The starting design is a 93-residue minibinder that sits with its second and third helices against CopZ, a copper chaperone from Clostridia.

Target sequence: MVKVIFSVSGMSCEHCKNAVEKALNKLEGVQTVQVDLQLGEVAISYDENIVTREKLINTITETGYSVI

Starting binder: DPVLDRLFREFLRLVRARLLSKEELRLAAIRIGQRMRQYEHRELQRERRRLERQNGGRLSPRQARELDRFAGRIHDAVTDYIERMNAMVRNYQ

The two are predicted to dock like this:
Amino acid sequence: MVKVIFSVSGMSCEHCKNAVEKALNKLEGVQTVQVDLQLGEVAISYDENIVTREKLINTITETGYSVI
Amino acid sequence: DPVLDRLFREFLRLVRARLLSKEELRLAAIRIGQRMRQYEHRELQRERRRLERQNGGRLSPRQARELDRFAGRIHDAVTDYIERMNAMVRNYQ
Repeated sequence: MVKVIFSVSGMSCEHCKNAVEKALNKLEGVQTVQVDLQLGEVAISYDENIVTREKLINTITETGYSVI
Repeated sequence: DPVLDRLFREFLRLVRARLLSKEELRLAAIRIGQRMRQYEHRELQRERRRLERQNGGRLSPRQARELDRFAGRIHDAVTDYIERMNAMVRNYQ
């Protein structure tokens, strides 16, 4: 298990946080997702043998948010 | 919503032109989707300021609930457009 923290812009409210969490939690290999709206951060614990960092980023951006 | 419709039509023009690769279209959907989320953010801030002006610069509990419903409605509208664009990318030759 590896941990990553992304800086993510465009998350305006709890609805946005829930959408990002839902999208990431659907991915096989993702263990935990924590979204901090005030810091604009998404912390993810995942199995690097199952899901890639690129897939995590693409999932966030395809939901409409920017990974900085 | 005329702003979201305009942004979606920009995407449709790219799909119809058939000049982009699938990856280029995917990136375009991402950029347009981000513009839609930026619009969502601006509308939420505008509505918050409107409600605050009605109540001396702060939100009452009733106004906070009203703002959340507004936030949910525009969030759902933007999400719908983004999902439609993503589906069009998946079906693109």

On the binder's helix 2, R26 forms a salt bridge with target E62, and I30 rests against target T61 and E62. Binder Q34 and R37 hydrogen-bond to the target's T63 to S66 stretch, while H41 and L44 meet its loop at S12 and C13. On helix 3, D68 and H75 engage target H15, I82 lies against target T63, and N86 bonds to target E62's backbone.

Every structure and outcome here is computed, and none is measured. Each round makes swaps in the parent, the best design so far, and is judged against it.

## Round 1

Within the binder, swapping D to N at position 1, Q to G at 34 and L to I at 44 decreases predicted affinity. Position 1 has no lasting target contact either way. Glycine gives up Q34's hydrogen bonds to target Y65 and S66, and isoleucine only grazes target S12 and C13, where leucine sat snugly. Either loss might contribute, but they can't be separated here.

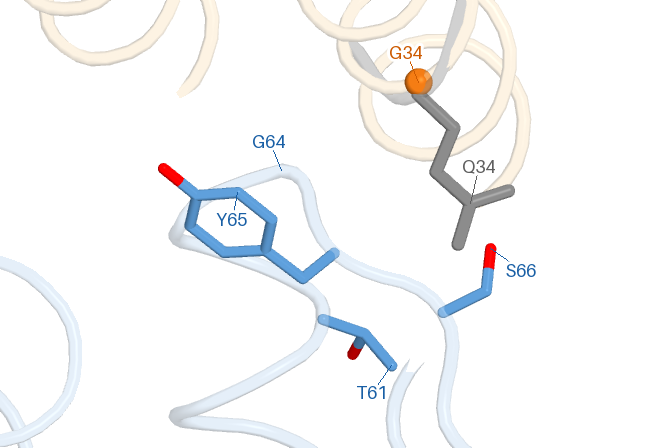
Q to G at position 34 near target G64, Y65 and S66, with the old side chain gray, the new one orange and target residues blue. In every panel, a dashed line is a polar contact in that particular model; the description keeps to bonds found in a majority of the models.

## Round 2

If you swap I to R at position 82, predicted binding drops sharply. I82 lies against target T63, and with arginine the binder has no reliable placement. A long, charged side chain probably suits this close nonpolar contact poorly.

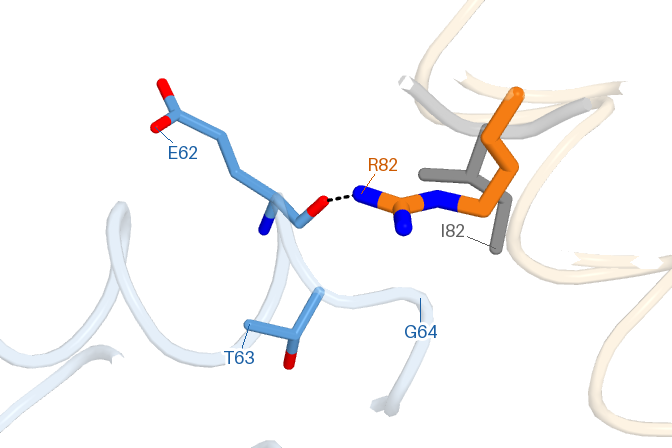
I to R at position 82, beside target E62, T63 and G64.

## Round 3

Try R to F at position 37, L to Q at 44 and I to G at 82, and the design should land far behind the parent. No trustworthy complex emerges. Phenylalanine can't make R37's hydrogen bonds to target T63 and Y65, and the hydrophobic side chains facing target S12, C13 and T63 are gone too. Any of these could be responsible.

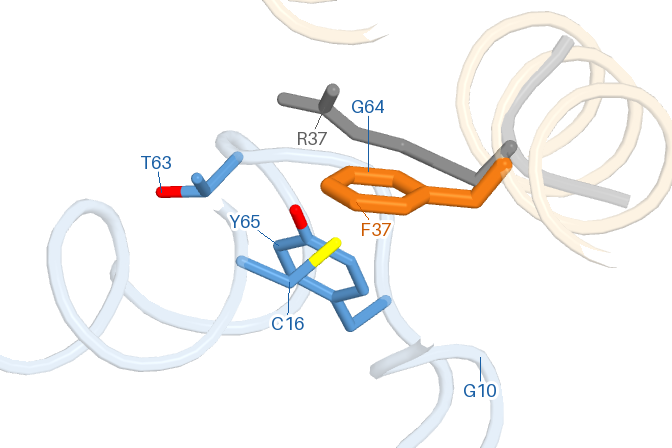
R to F at position 37, laid onto the parent's pose near target T63, G64 and Y65.

## Round 4

The sequence with I to N at position 30, R to F at 37 and A to Q at 71 is predicted to bind much more loosely. Its position on the target is uncertain. Besides removing the arginine, it puts a polar group where I30 touches target T61 and E62, and adds bulk near target C13 and H15.

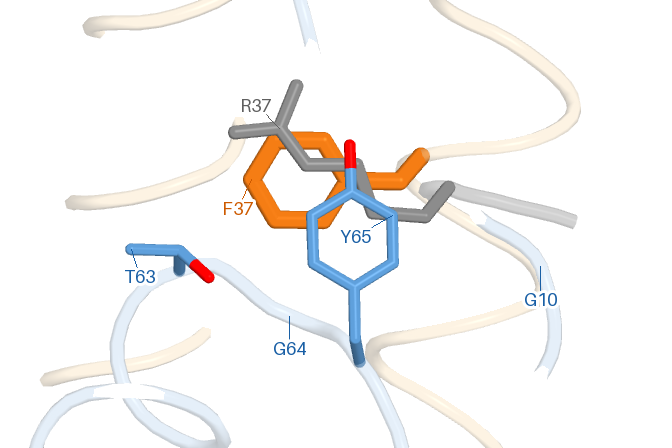
R to F at position 37, with target T63, G64 and Y65.

## Round 5

For E to H at position 40, H to N at 41 and N to H at 86, the predicted result is roughly neutral. H40, like the glutamate, only brushes the target. N41 keeps the hydrogen bond to target S12 and adds one to target G10's backbone, while H86 gains packing against target E62. Binder Q34 shifts its packing from target Y65 and S66 to G64, so gains and losses may cancel.

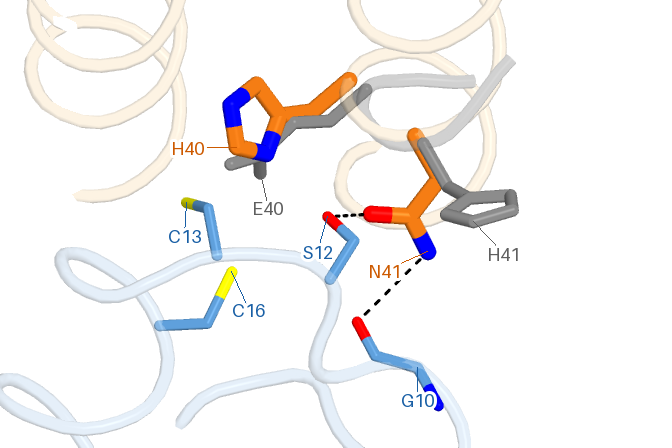
H to N at position 41 and E to H at 40, near target G10, S12, C13 and C16.

## Round 6

Swapping R to M at position 26, Q to K at 34 and L to I at 44 greatly decreases computed affinity. Uncharged methionine loses the salt bridge to target E62. K34 touches target S66 without glutamine's hydrogen bonds, and I44 again only skims target S12 and C13. The lost charge pair is a plausible cause, though it isn't isolated.

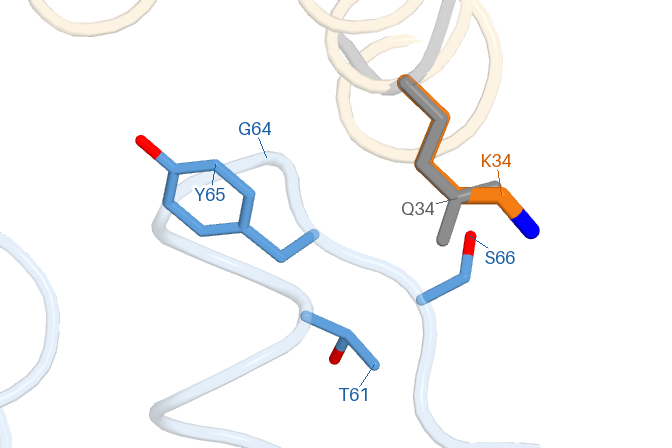
Q to K at position 34, near target G64, Y65 and S66.

## Round 7

Make R to N at position 37 alone, and predicted binding falls steeply. The binder no longer docks convincingly. R37 lies along target G64 and Y65, hydrogen-bonding to Y65 and the backbone of T63. Asparagine is polar too, but much shorter and uncharged, so arginine's reach and guanidinium group probably matter. Losing them could also account for rounds 3 and 4.

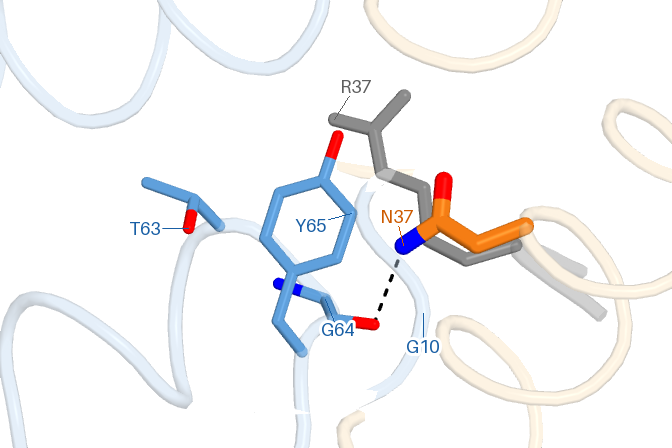
R to N at position 37, facing target T63, G64 and Y65.

## Round 8

With E to A at position 40, the design should come out about level with the parent. E40 only grazes target C16, and alanine makes no consistent contact, so there seems little to lose in this parent. Binder Q34 also lets go of target Y65 and settles against G64, at no evident cost.

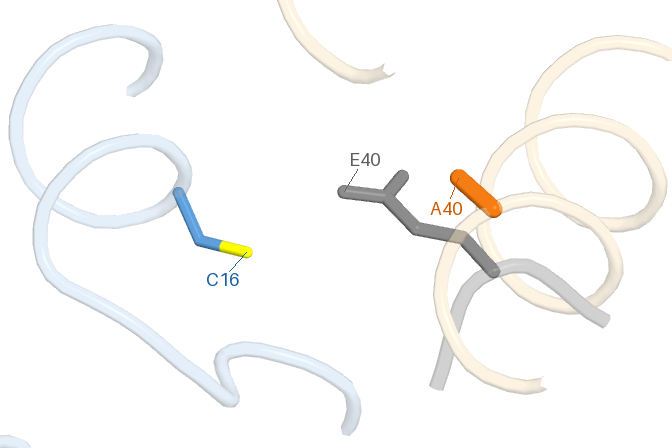
E to A at position 40, near target C16.

## Round 9

The sequence carrying E to Y at position 40, A to Y at 71 and G to P at 72 is expected to bind far more weakly. No dependable pose is found. The original residues lightly touch target C13, H15 or C16, where bulky tyrosines may not fit. Proline can also kink helix 3, so the cause is ambiguous.

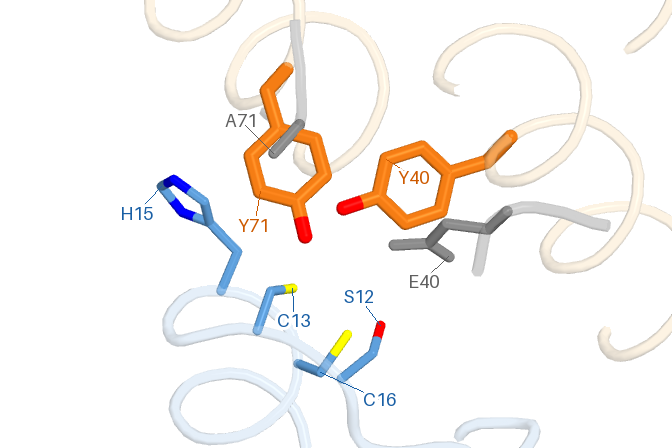
E to Y at position 40 and A to Y at 71, around target S12, C13, H15 and C16.

## Round 10

Taken together, I to V at position 30, Q to F at 34 and H to F at 75 are a predicted setback. V30 still meets target T61 and E62. F34 lies against target Y65 and S66 without hydrogen bonds, F75 adds target A19 to its contacts with H15 and C16, and binder L44 slips off target C13. Added aromatic surface evidently doesn't guarantee a gain.

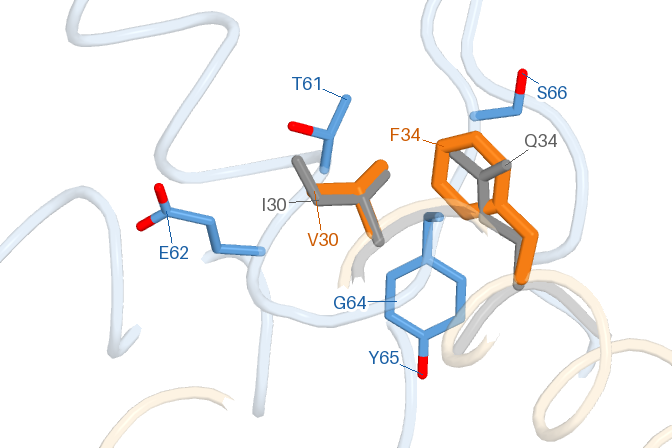
Q to F at position 34 and I to V at 30, along target T61, E62, Y65 and S66.

## Round 11

Changing I to A at position 30, R to W at 37 and A to L at 71 cuts predicted affinity heavily. The complex is too uncertain to read new contacts from. Losing R37's bonds to target T63 and Y65 may be enough, which leaves the other swaps hard to judge.

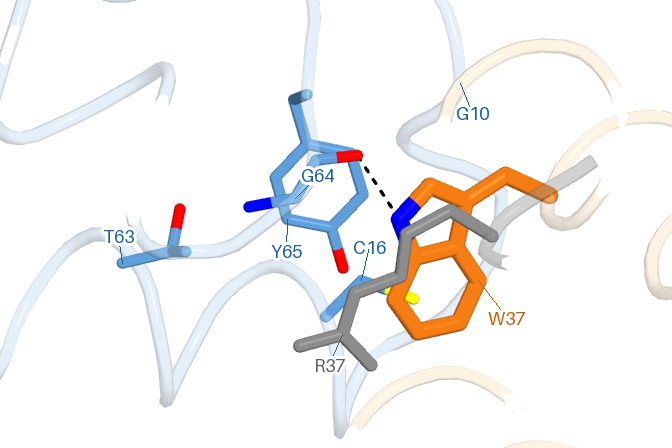
R to W at position 37, near target T63, G64 and Y65.

## Round 12

If you swap I to V at position 30, Q to G at 34 and T to S at 79, modelled binding roughly stays put. Valine preserves the contact with target T61 and E62, and neither residue at 79 holds onto the target. Glycine again sheds Q34's hydrogen bonds, so these look dispensable, and round 1 may owe more to its other swaps.

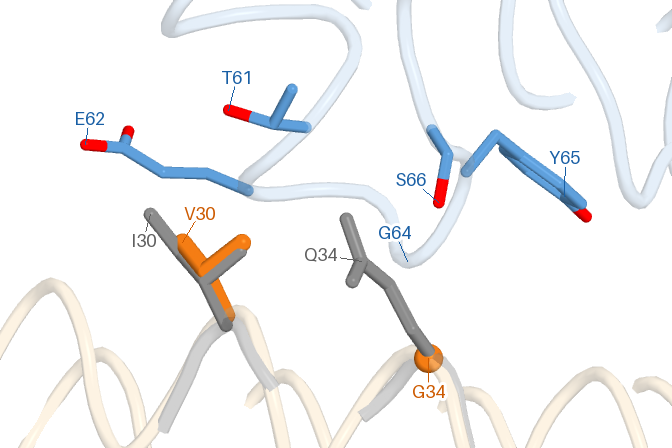
Q to G at position 34 and I to V at 30, beside target T61, E62, G64 and S66.

## Round 13

On its own, N to H at position 86 should come out ahead of the parent. Histidine keeps the hydrogen bond to target E62's backbone and also lays its ring against that residue, which probably outweighs binder Q34's lost packing with target S66. The companion swaps in round 5 may have masked this benefit. H86 joins the parent.

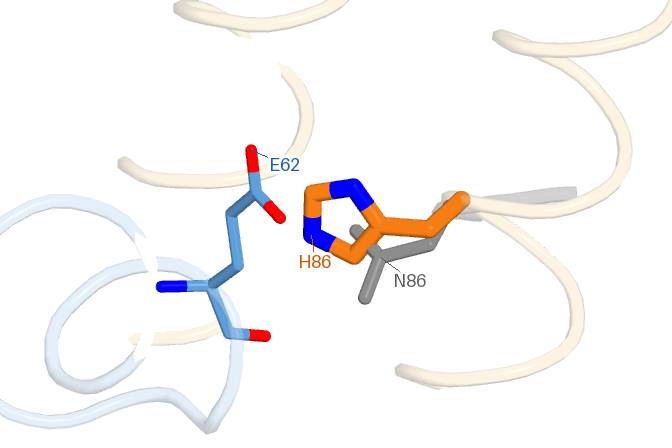
N to H at position 86, next to target E62.

## Round 14

The sequence with Q to H at position 34, A to S at 71 and H to V at 75 is predicted to bind more tightly. H34 keeps only the hydrogen bond to target S66. S71 sits against target H15, which alanine just brushed, and V75 covers target H15 and C16 with less bulk. Binder E40 gains a hydrogen bond to target Y65, while binder H41 loses packing with target S12. A closer fit around H15 may help, but the credit belongs to the set, and all three swaps carry forward.

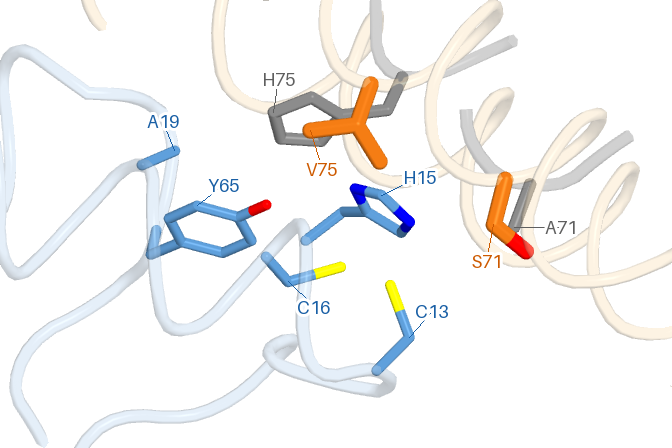
H to V at position 75 and A to S at 71, near target C13, H15, C16 and A19.

## Round 15

The verdict on T to V at position 79 is a large predicted setback. Both residues only graze target A19, but binder E40's bond to target Y65 disappears. Valine trades a hydroxyl for a methyl, whereas round 12's serine kept it, so that group may matter. The direct contacts don't explain a drop this big.

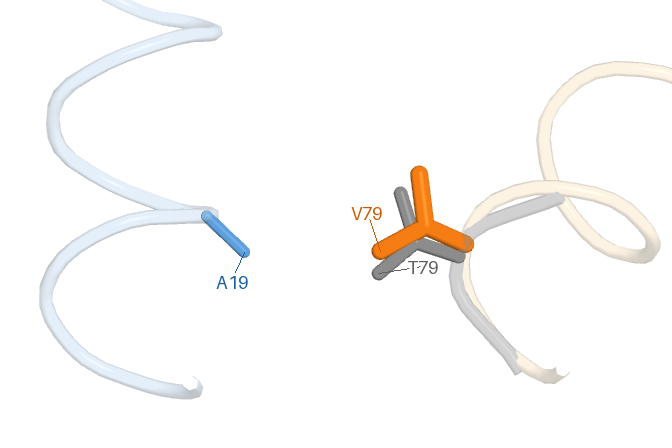
T to V at position 79, near target A19.

## Round 16

Swapping G to I at position 33, R to M at 37 and T to N at 79 severely decreases predicted affinity. The binder finds no convincing seat. Methionine is long but lacks arginine's hydrogen-bond donors, and isoleucine may crowd target G64, which glycine just touches. The part played by position 79 is unresolved.

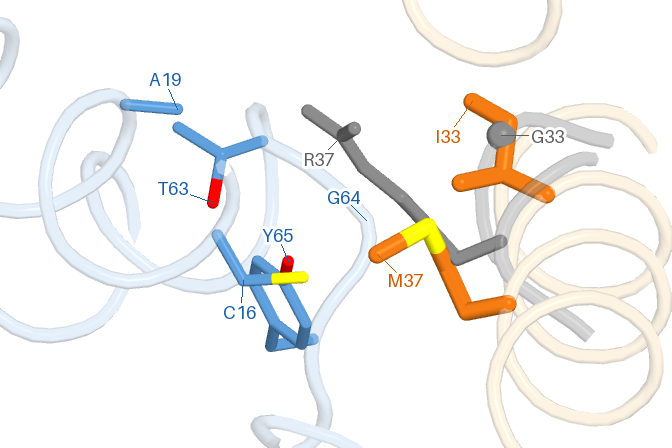
R to M at position 37 and G to I at 33, near target T63, G64 and Y65.

## Round 17

Make I to A at position 30, R to Y at 37 and S to M at 71, and expected binding goes far down. The docking is again unreliable. Tyrosine's hydroxyl is probably no substitute for R37's bonds to target T63 and Y65, though shrinking position 30 or crowding target H15 could contribute.

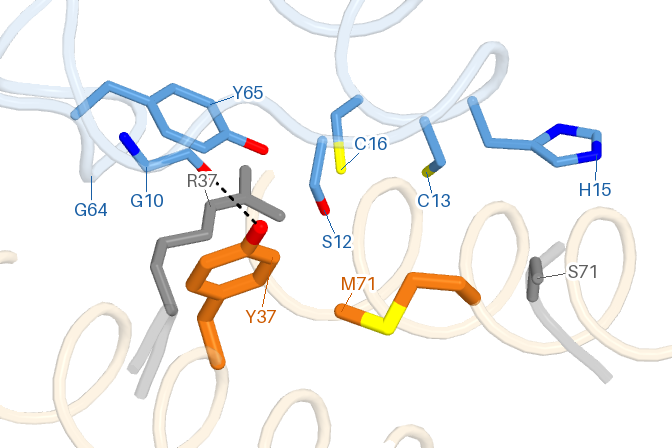
R to Y at position 37 and S to M at 71, with target H15, G64 and Y65.

## Round 18

With E to K at position 40, the design should fall far behind the parent. Lysine loses the hydrogen bond to target Y65 and makes no stable contact, and binder V75 comes off target C16. Alanine was tolerated in round 8, when that bond was absent. The cost may reflect the lost bond, a new positive charge near binder R37, or both.

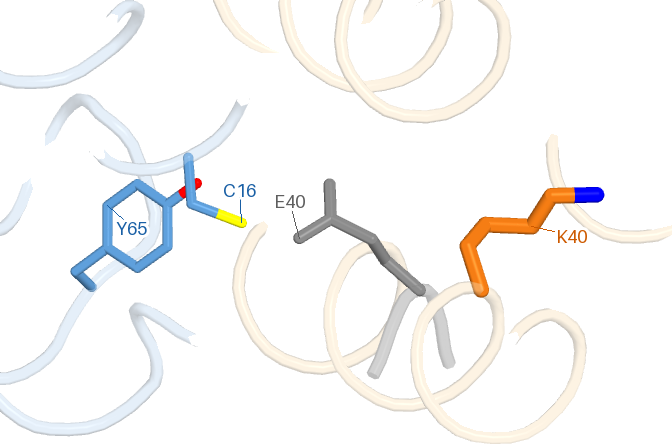
E to K at position 40, near target C16 and Y65.

## What the target wants

The best design comes from round 14 and differs from the start at H34, S71, V75 and H86. It is predicted to bind far better, with a confidently modelled interface.

Final binder: DPVLDRLFREFLRLVRARLLSKEELRLAAIRIGHRMRQYEHRELQRERRRLERQNGGRLSPRQARELDRFSGRIVDAVTDYIERMHAMVRNYQ

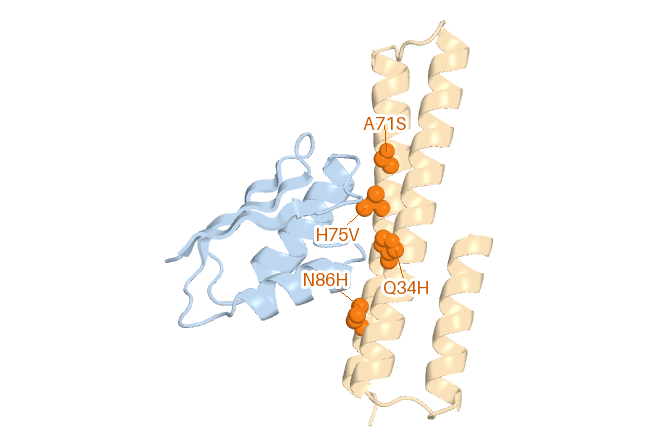
The final complex, with the target pale blue, the binder pale orange and the side chains changed from the start as orange spheres.

The predictions favor keeping arginine at binder position 37 to bond with target T63 and Y65, and isoleucine at 82 against T63. Around target E62, they favor R26 for a salt bridge, isoleucine or valine at 30, and histidine at 86. Around target H15, the preferred design pairs hydrogen-bonding D68 with compact S71 and V75. Binder E40 bonds to target Y65, and binder E83 forms a salt bridge with target K26, although positions 68 and 83 are never varied. Position 34 looks more forgiving, with histidine bonding to target S66.

The computed results argue against replacing R37, and against arginine at 82, lysine at 40 or valine at 79. Large residues at 33 or 71, proline at 72 and removal of the charge at 26 also look risky, but that evidence comes only from combined swaps.